# Recognizing a Charged Sheet: An Antibody Fv Against a DUF2283 Protein

The site on this bacterial DUF2283 domain-containing protein poses a problem of mixed chemistry. Its strands and a short helix display carboxylates and basic groups beside small nonpolar patches, so a binder must cover the patches while replacing the water it strips from the charges. All structures and binding effects here come from prediction, not laboratory measurement.

Target: MRLHVAQEADALYLRLDDSKIVESEEVSPGIVLDFNADNQVVGVEFLHLSRRTPSVETEKLVFETVPSVAAR

Starting Fv: VH: QVQLVQSGAEVKKPGSSVKVSCKASGGNLNDFVFSWVRQAPGQGLEWMGGIVYSDRTTNYAQKFQGRVTITADESSAYMELSSLRSEDTAVYYCATSYKFSSPGTFPYWGQGTLVTVSS VL: DIQMTQSPSTLSASVGDRVTITCRASQNVYTPFAWYQQKPGKAPNLLIYKASILFTGVPSRFSGSGSGTEFTLTISSLQPDDLATYYCQQSYDGITFGQGTKVEVK

Folding the sequences together gives this model.
Amino acid sequence: MRLHVAQEADALYLRLDDSKIVESEEVSPGIVLDFNADNQVVGVEFLHLSRRTPSVETEKLVFETVPSVAAR
Amino acid sequence: QVQLVQSGAEVKKPGSSVKVSCKASGGNLNDFVFSWVRQAPGQGLEWMGGIVYSDRTTNYAQKFQGRVTITADESSAYMELSSLRSEDTAVYYCATSYKFSSPGTFPYWGQGTLVTVSS
Amino acid sequence: DIQMTQSPSTLSASVGDRVTITCRASQNVYTPFAWYQQKPGKAPNLLIYKASILFTGVPSRFSGSGSGTEFTLTISSLQPDDLATYYCQQSYDGITFGQGTKVEVK
């Protein structure tokens, strides 16, 4: 899984796997899904990033996960 | 900002070789595929081949297979065309694409390098 | 090789006109498809990628549509800055460009 910010293009791209992209669809304004030959989503592109979320800091990314329930 | 700066114009004799360089700055080069596209005077665009920067995998158009070699180093990609003919007179562009999101679409182009092949 | 054929080869239009350029692929290329604008002495500029997605900084009067074997570039209201040669390009299997469409002022 790879996350790329293309600041010159004002875009953020999340790639889920390495399979070939054959179809792309803008599912809402500025959100593009990329599909492989098996119709699985393999990428998501957010366009006009600064306009959609003007407070977003593209050089600062926080990853948070829901912790597993551990034995006490 | 991604920028591509190419080496200067060259005049070559038939039968010789030419090597054009393309220096990239800005962005992470491991995210790019570097391609070479030529344009003969008054003609359209012709893709010659490309190199995936991260693993140096090359792919060449069939027309140029055996005459073209594409390589890369820390900051640059190179295209060498051998056995030059007058038909090879053209402007040679380097262009880049993002490997993962749009590997065959070229948002960034060099300024072009004129190669003239004359006797 | 996949062959890309543009029509028309030359188009004369007035400022303000709606301009349509078509590109036909010799076989299905799906949506890995782009349009470029080139002015004399300059490198091409990307306009549209993935058949219909406008590249950043490109004016909204440009739009792309189509998939598979037929694709269309539309300029909703031609401006003087749009006088150029336009190229289509597939990237599904190898990379091939159309022969170009020159847009001129009437």

Numbering is sequential along each chain. Binder residues are labelled heavy or light, and unlabelled residues belong to the target. Initially, the heavy chain meets R2, H4, A6, E8, Y13 and R15, while the light chain covers A9, the stretch around V22, and the acids D34 and E45. Each mutant is compared with the template, the best design so far.

## Heavy Y108F + light T31Y

Predicted engagement of the target by this mutant wanes. In the template, heavy Y108 of CDR-H3 rests against E8, and light T31 of CDR-L1 hydrogen-bonds to the backbone of V22 and S24. The substitutions remove a hydroxyl near an acid and put a large ring beside the target backbone. Either could be costly, but no reliable pose emerges.

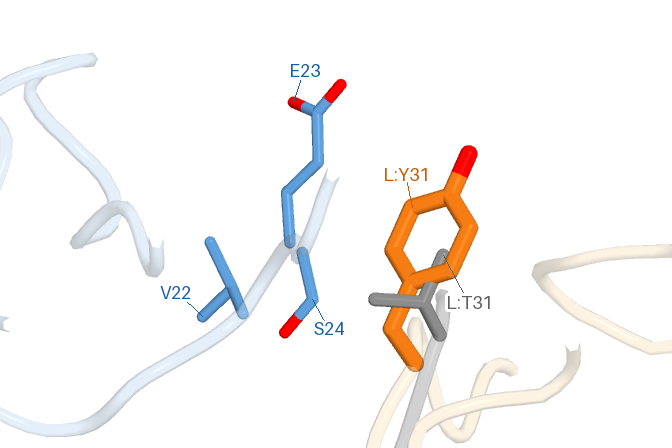
Light T31Y beside V22, E23 and S24, with the old side chain gray, the new one orange and target residues blue, as in all close-ups. The close-ups each come from a single predicted structure, whose polar contacts are dashed; only those that persist from model to model count as bonds in the text.

## Light T31Y + light Y92N

When this pair enters the template, predicted binding is greatly weakened. Light Y92 of CDR-L3 lies against K20 and V22, a surface that asparagine is probably too short to cover. The mutant's pose is uncertain, and the substitutions' effects cannot be separated.

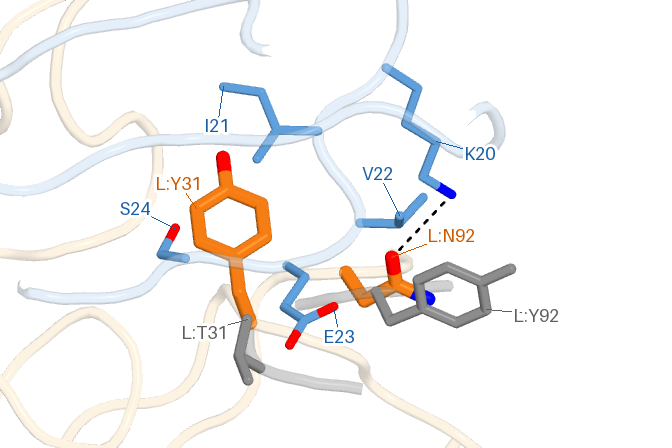
Light T31Y + light Y92N beside target residues K20 through S24.

## Heavy F100S + heavy S101Y

What these substitutions do is reduce predicted binding. In CDR-H3, heavy F100 lies against R2 and R15, and heavy S101 touches Y13. Moving the ring along by one position may uncover the arginines and crowd Y13, though no dependable pose confirms this.

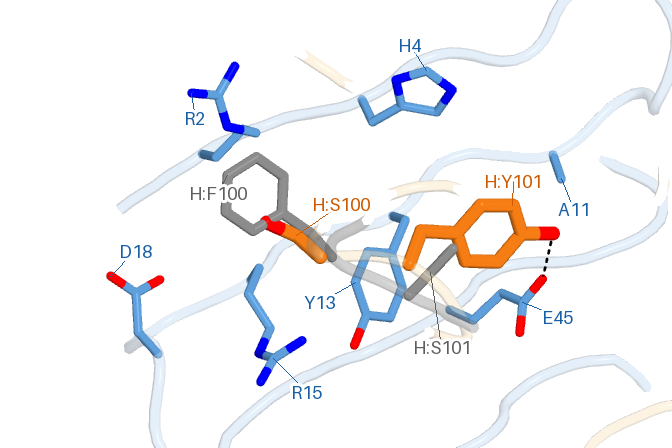
Heavy F100S + heavy S101Y near R2, Y13 and R15.

## Heavy F100Y + light P32V

Relative to the template, this mutant improves predicted binding. Heavy Y100 keeps the backbone hydrogen bond to R15, gains a hydrogen bond to R2, and now packs against R2, H4 and Y13. Light V32 touches V22 as proline did, while heavy V2 loses its backbone bond to E8. Tyrosine plausibly suits a patch both aromatic and polar, though neither substitution is isolated. Both are carried forward.

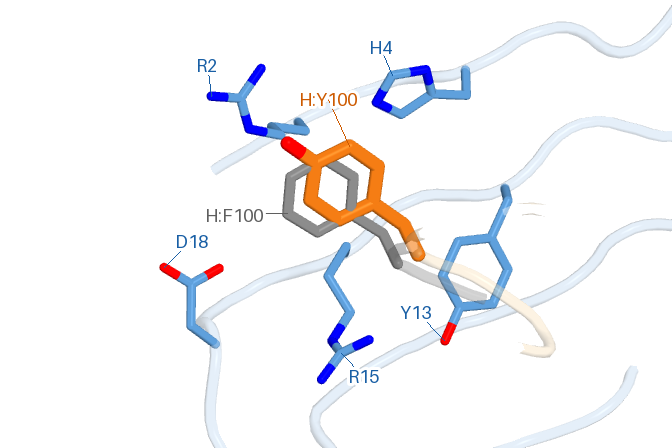
Heavy F100Y among R2, H4, Y13 and R15.

## Heavy Y98N + light Y49H

With these substitutions, the modelled hold on the target loosens sharply. Heavy Y98 of CDR-H3 covers A6 and hydrogen-bonds to E8, and light Y49, in the framework, packs and hydrogen-bonds with E45. The shorter replacements may not reach those carboxylates, but the complex cannot be placed with confidence.

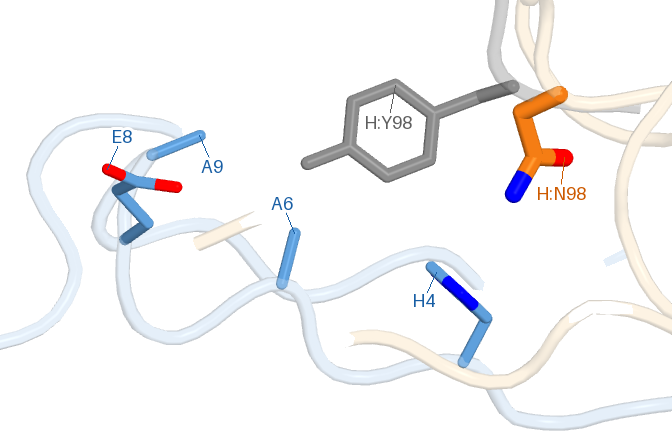
Heavy Y98N near H4, A6 and E8.

## Heavy Y98M + heavy Y100Q

If both substitutions are made, predicted binding falls steeply. Methionine cannot reproduce the hydroxyl bond to E8, and glutamine offers H4 and Y13 no ring. No trustworthy pose results, so the cost of losing these flat surfaces is only inferred.

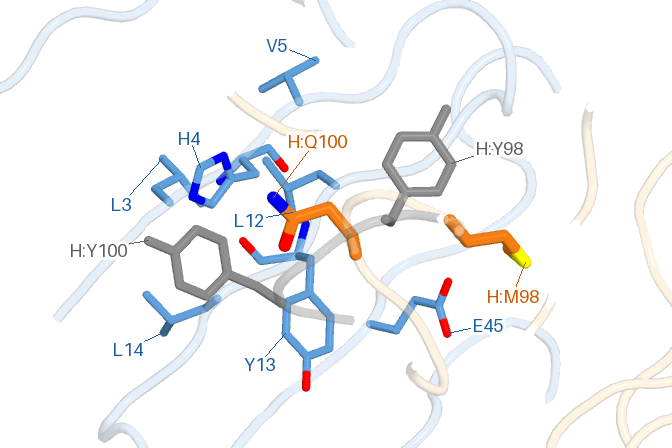
Heavy Y98M + heavy Y100Q, laid onto the template's pose, near H4, Y13 and E45.

## Heavy D31N + heavy Y100R

Predicted engagement by this mutant wanes markedly. Heavy D31 of CDR-H1 hydrogen-bonds to H4, and asparagine removes its charge. Arginine at heavy 100 would face R2 and R15, making repulsion a reasonable suspicion, although the pose is unresolved.

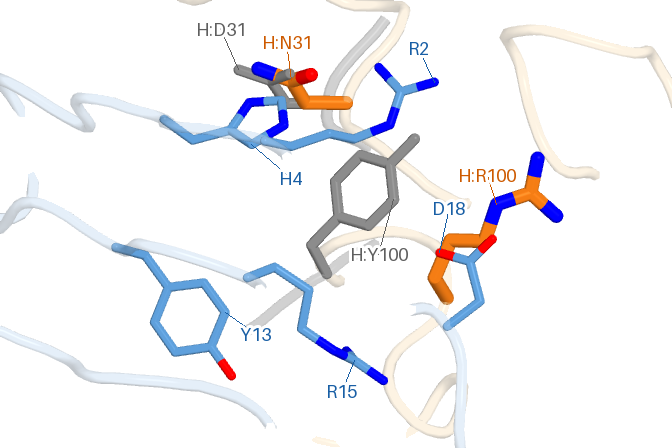
Heavy D31N + heavy Y100R, laid onto the template's pose, near R2, H4 and R15.

## Light Y30N

When this substitution is introduced, predicted binding is weakened. Light Y30 of CDR-L1 covers V22 and E23. Asparagine still touches E23 but trades packing on V22 for a hydrogen bond to its backbone. Light T31 gains a bond to E23, while heavy-chain contacts with H4, A6 and E8 are lost. The new polar bonds apparently cannot repay the lost coverage.

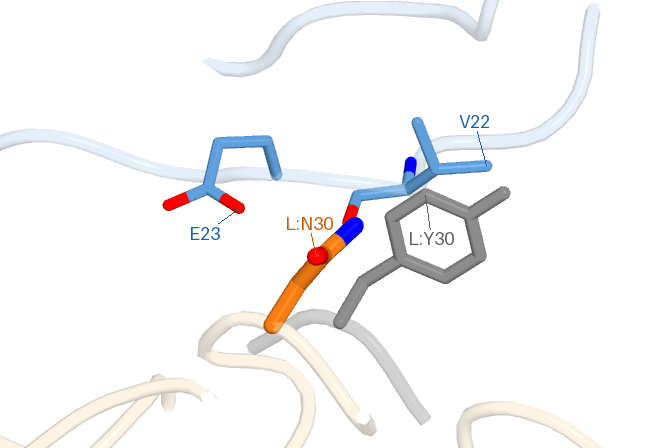
Light Y30N beside V22 and E23.

## Light T31H

This substitution leaves predicted binding about as it was. Histidine preserves the backbone-to-backbone bond with V22 and a bond to the S24 backbone. It adds packing and a hydrogen bond with E23, but drops the other bond to V22, and heavy Y100 slips off Y13. Gains and losses seem to cancel, and the template keeps threonine.

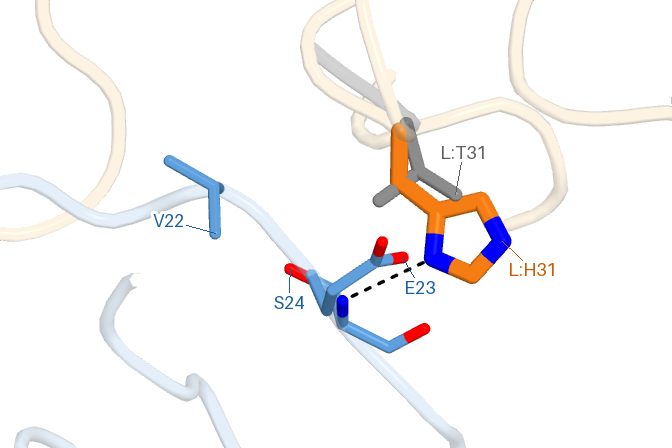
Light T31H beside V22, E23 and S24.

## Light K50V + light T56L

Relative to the template, this CDR-L2 mutant greatly reduces predicted binding and yields no reliable pose. Light K50 rests on S24 and forms salt bridges with D34 and E45, whereas light T56 only grazes A9. Valine would leave those acids without their countercharge, the likelier source of the loss.

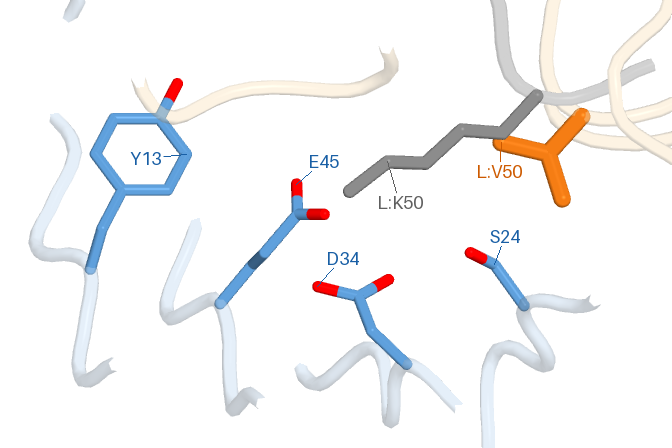
Light K50V near S24, D34 and E45.

## Heavy Y100F + light T31I

With this pair, the modelled hold loosens considerably, and the pose becomes uncertain. Both substitutions remove hydroxyls, from heavy Y100 near R2 and from light T31 near the V22 and S24 backbone. Since the starting design docks with heavy F100, isoleucine's inability to form side-chain hydrogen bonds may matter, but it is not tested alone.

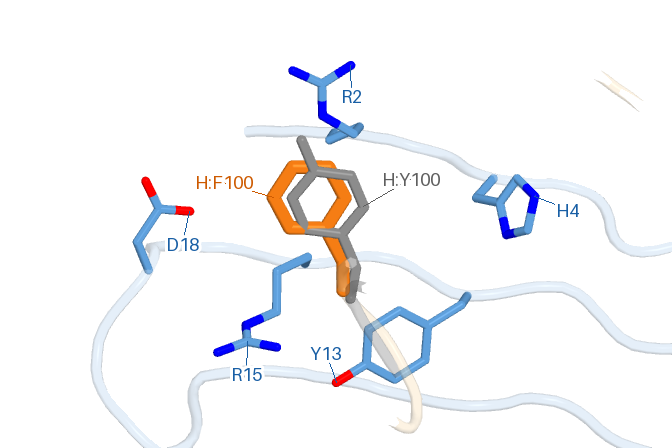
Heavy Y100F among R2, H4, Y13 and R15.

## Heavy P107F + light T56L

If these substitutions are made, predicted binding goes up. Light L56 packs against A9 and D10, where threonine scarcely reached A9. Heavy 107, in CDR-H3, makes no steady contact before or after. Packing of heavy Y100 on Y13 and light Y49 on E45 is lost. Leucine's reach may help, as may an indirect effect of phenylalanine on the loop. Both join the template, and leucine's presence here strengthens the suspicion that light K50V caused the earlier loss.

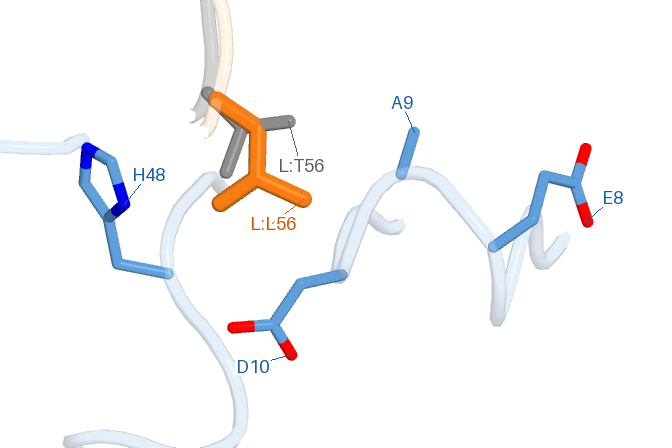
Light T56L near A9, D10 and H48.

## Heavy F32M + heavy Y98N

Predicted engagement by this mutant wanes. Heavy N98 merely brushes H4, giving up tyrosine's packing on A6 and bond to E8. In CDR-H1, heavy M32 loses phenylalanine's faint contact with E8. Every mutant lacking heavy Y98 fares worse, suggesting that its ring and hydroxyl matter, though each carries another substitution.

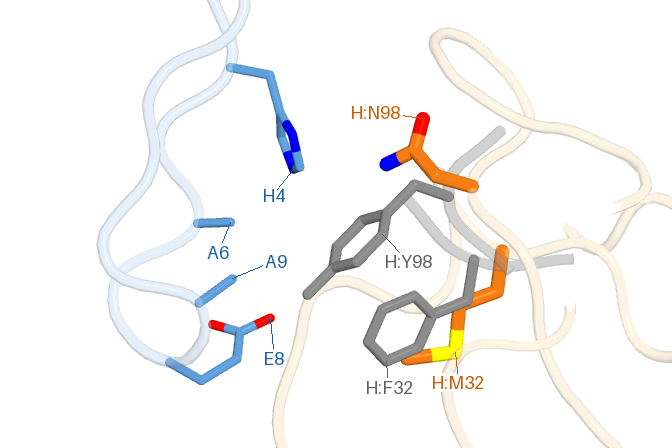
Heavy F32M + heavy Y98N near H4, A6 and E8.

## Heavy D31P + light Y92N

When this pair is introduced, predicted binding is weakened. Heavy P31 loses aspartate's hydrogen bond and hardly meets H4. Light N92 keeps the backbone bond to K20 and adds another, but no longer packs on K20 or V22. As at light 30, an amide seems a poor exchange for a ring, though proline may share the blame.

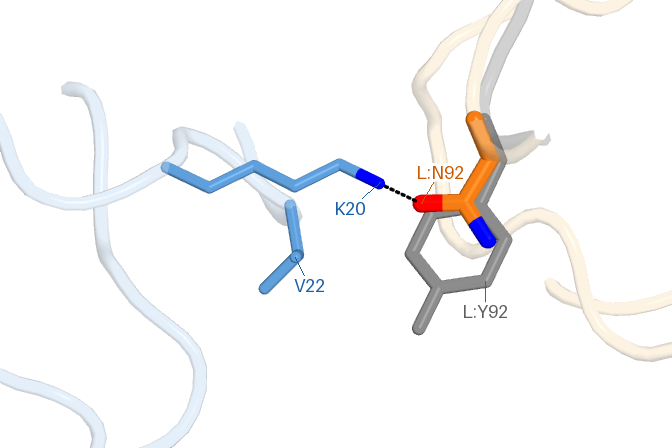
Light Y92N beside K20 and V22.

## Heavy K99D

This substitution boosts predicted binding and is carried forward. Neither lysine nor aspartate at this CDR-H3 position steadily touches the target. The adjacent heavy Y100 regains Y13 and lets go of R2, so its hydrogen bond there appears dispensable. The charge reversal may reshape the loop or ease its approach to R15, but direct contacts do not explain the gain.

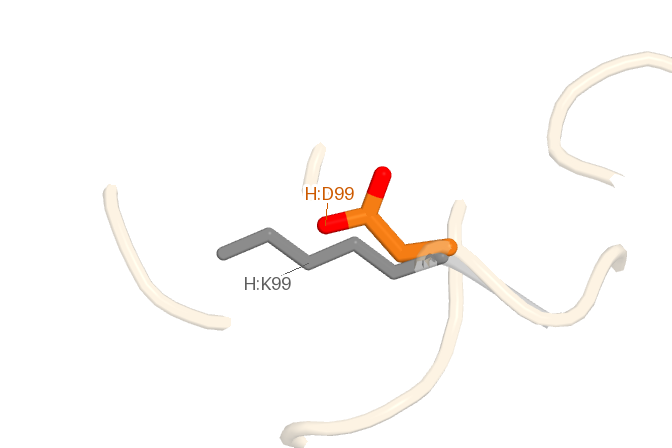
Heavy K99D, with no target residue close enough to be drawn.

## Heavy S101F

Relative to the template, this mutant reduces predicted binding. Phenylalanine keeps serine's contact with Y13 and also reaches E45, while light T31 gains packing on E23. More contact need not be better: the ring may shield the E45 carboxylate from water without offering it a polar partner.

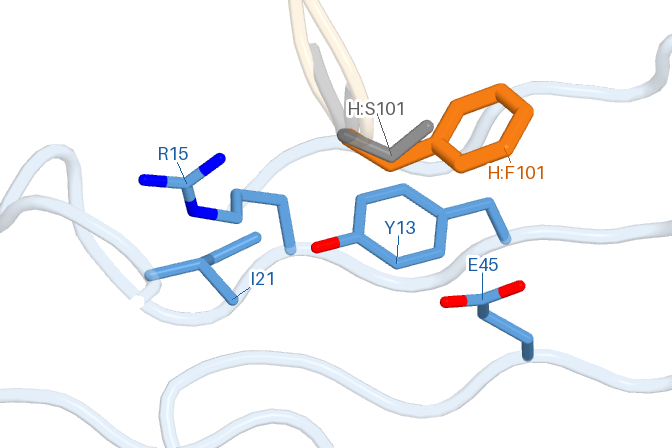
Heavy S101F near Y13, R15 and E45.

## Heavy F32L + heavy Y100W

With these substitutions, the modelled hold loosens greatly. Heavy W100 reproduces tyrosine's packing on H4 and Y13 and its backbone bond to R15, and heavy L32 loses only a marginal touch on E8. The contacts do not account for so large a drop, and strain in either loop is only a possibility.

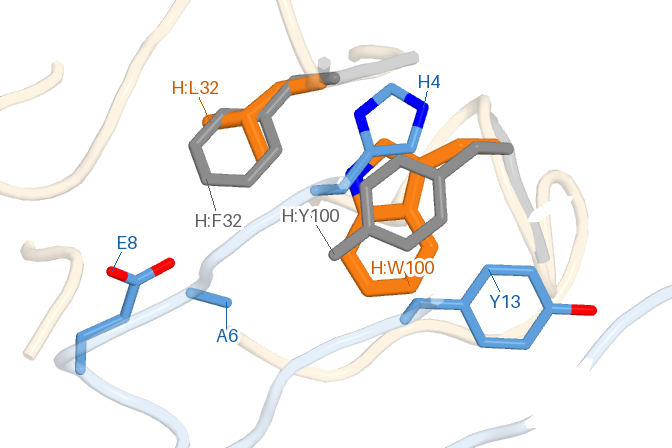
Heavy F32L + heavy Y100W near H4, E8 and Y13.

## What the target asks of a binder

The best design carries heavy K99D + F100Y + P107F and light P32V + T56L. Its interface is modelled with confidence, and it is predicted to bind far better than the starting Fv.

Final Fv: VH: QVQLVQSGAEVKKPGSSVKVSCKASGGNLNDFVFSWVRQAPGQGLEWMGGIVYSDRTTNYAQKFQGRVTITADESSAYMELSSLRSEDTAVYYCATSYDYSSPGTFFYWGQGTLVTVSS VL: DIQMTQSPSTLSASVGDRVTITCRASQNVYTVFAWYQQKPGKAPNLLIYKASILFLGVPSRFSGSGSGTEFTLTISSLQPDDLATYYCQQSYDGITFGQGTKVEVK

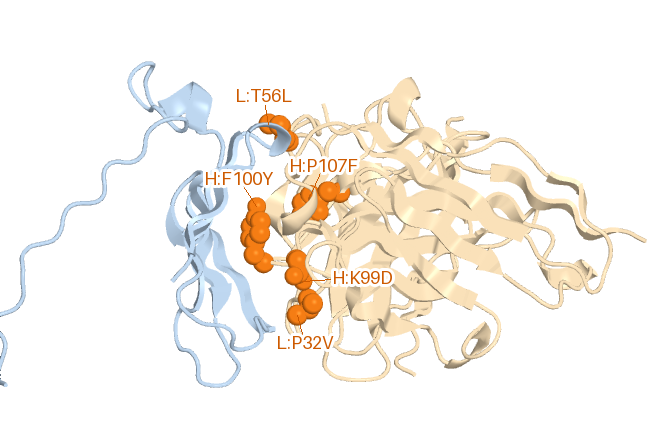
The final complex, with the target pale blue, the binder pale orange and side chains that differ from the start as orange spheres.

The predictions favor tyrosines over the site's mixed surfaces: heavy Y98 on A6 and E8, heavy Y100 on H4 and Y13, and light Y30 and Y92 around V22. They favor polar partners for polar groups, with light K50 at D34 and E45, light Y49 at E45 and heavy D31 at H4. Light 31 pairs with the target backbone and accepts threonine or histidine. Heavy 101 fares best small, and aspartate beats lysine at heavy 99. The favored design also puts aliphatic light V32 on V22 and light L56 on A9 and D10.

The predictions discourage trading these tyrosines for amides, removing the charge at light 50, placing arginine or tryptophan at heavy 100, and putting a ring at heavy 101. The evidence is firmest for light 30, heavy 99 and heavy 101, where single substitutions shift the outcome. Elsewhere it rests largely on paired changes.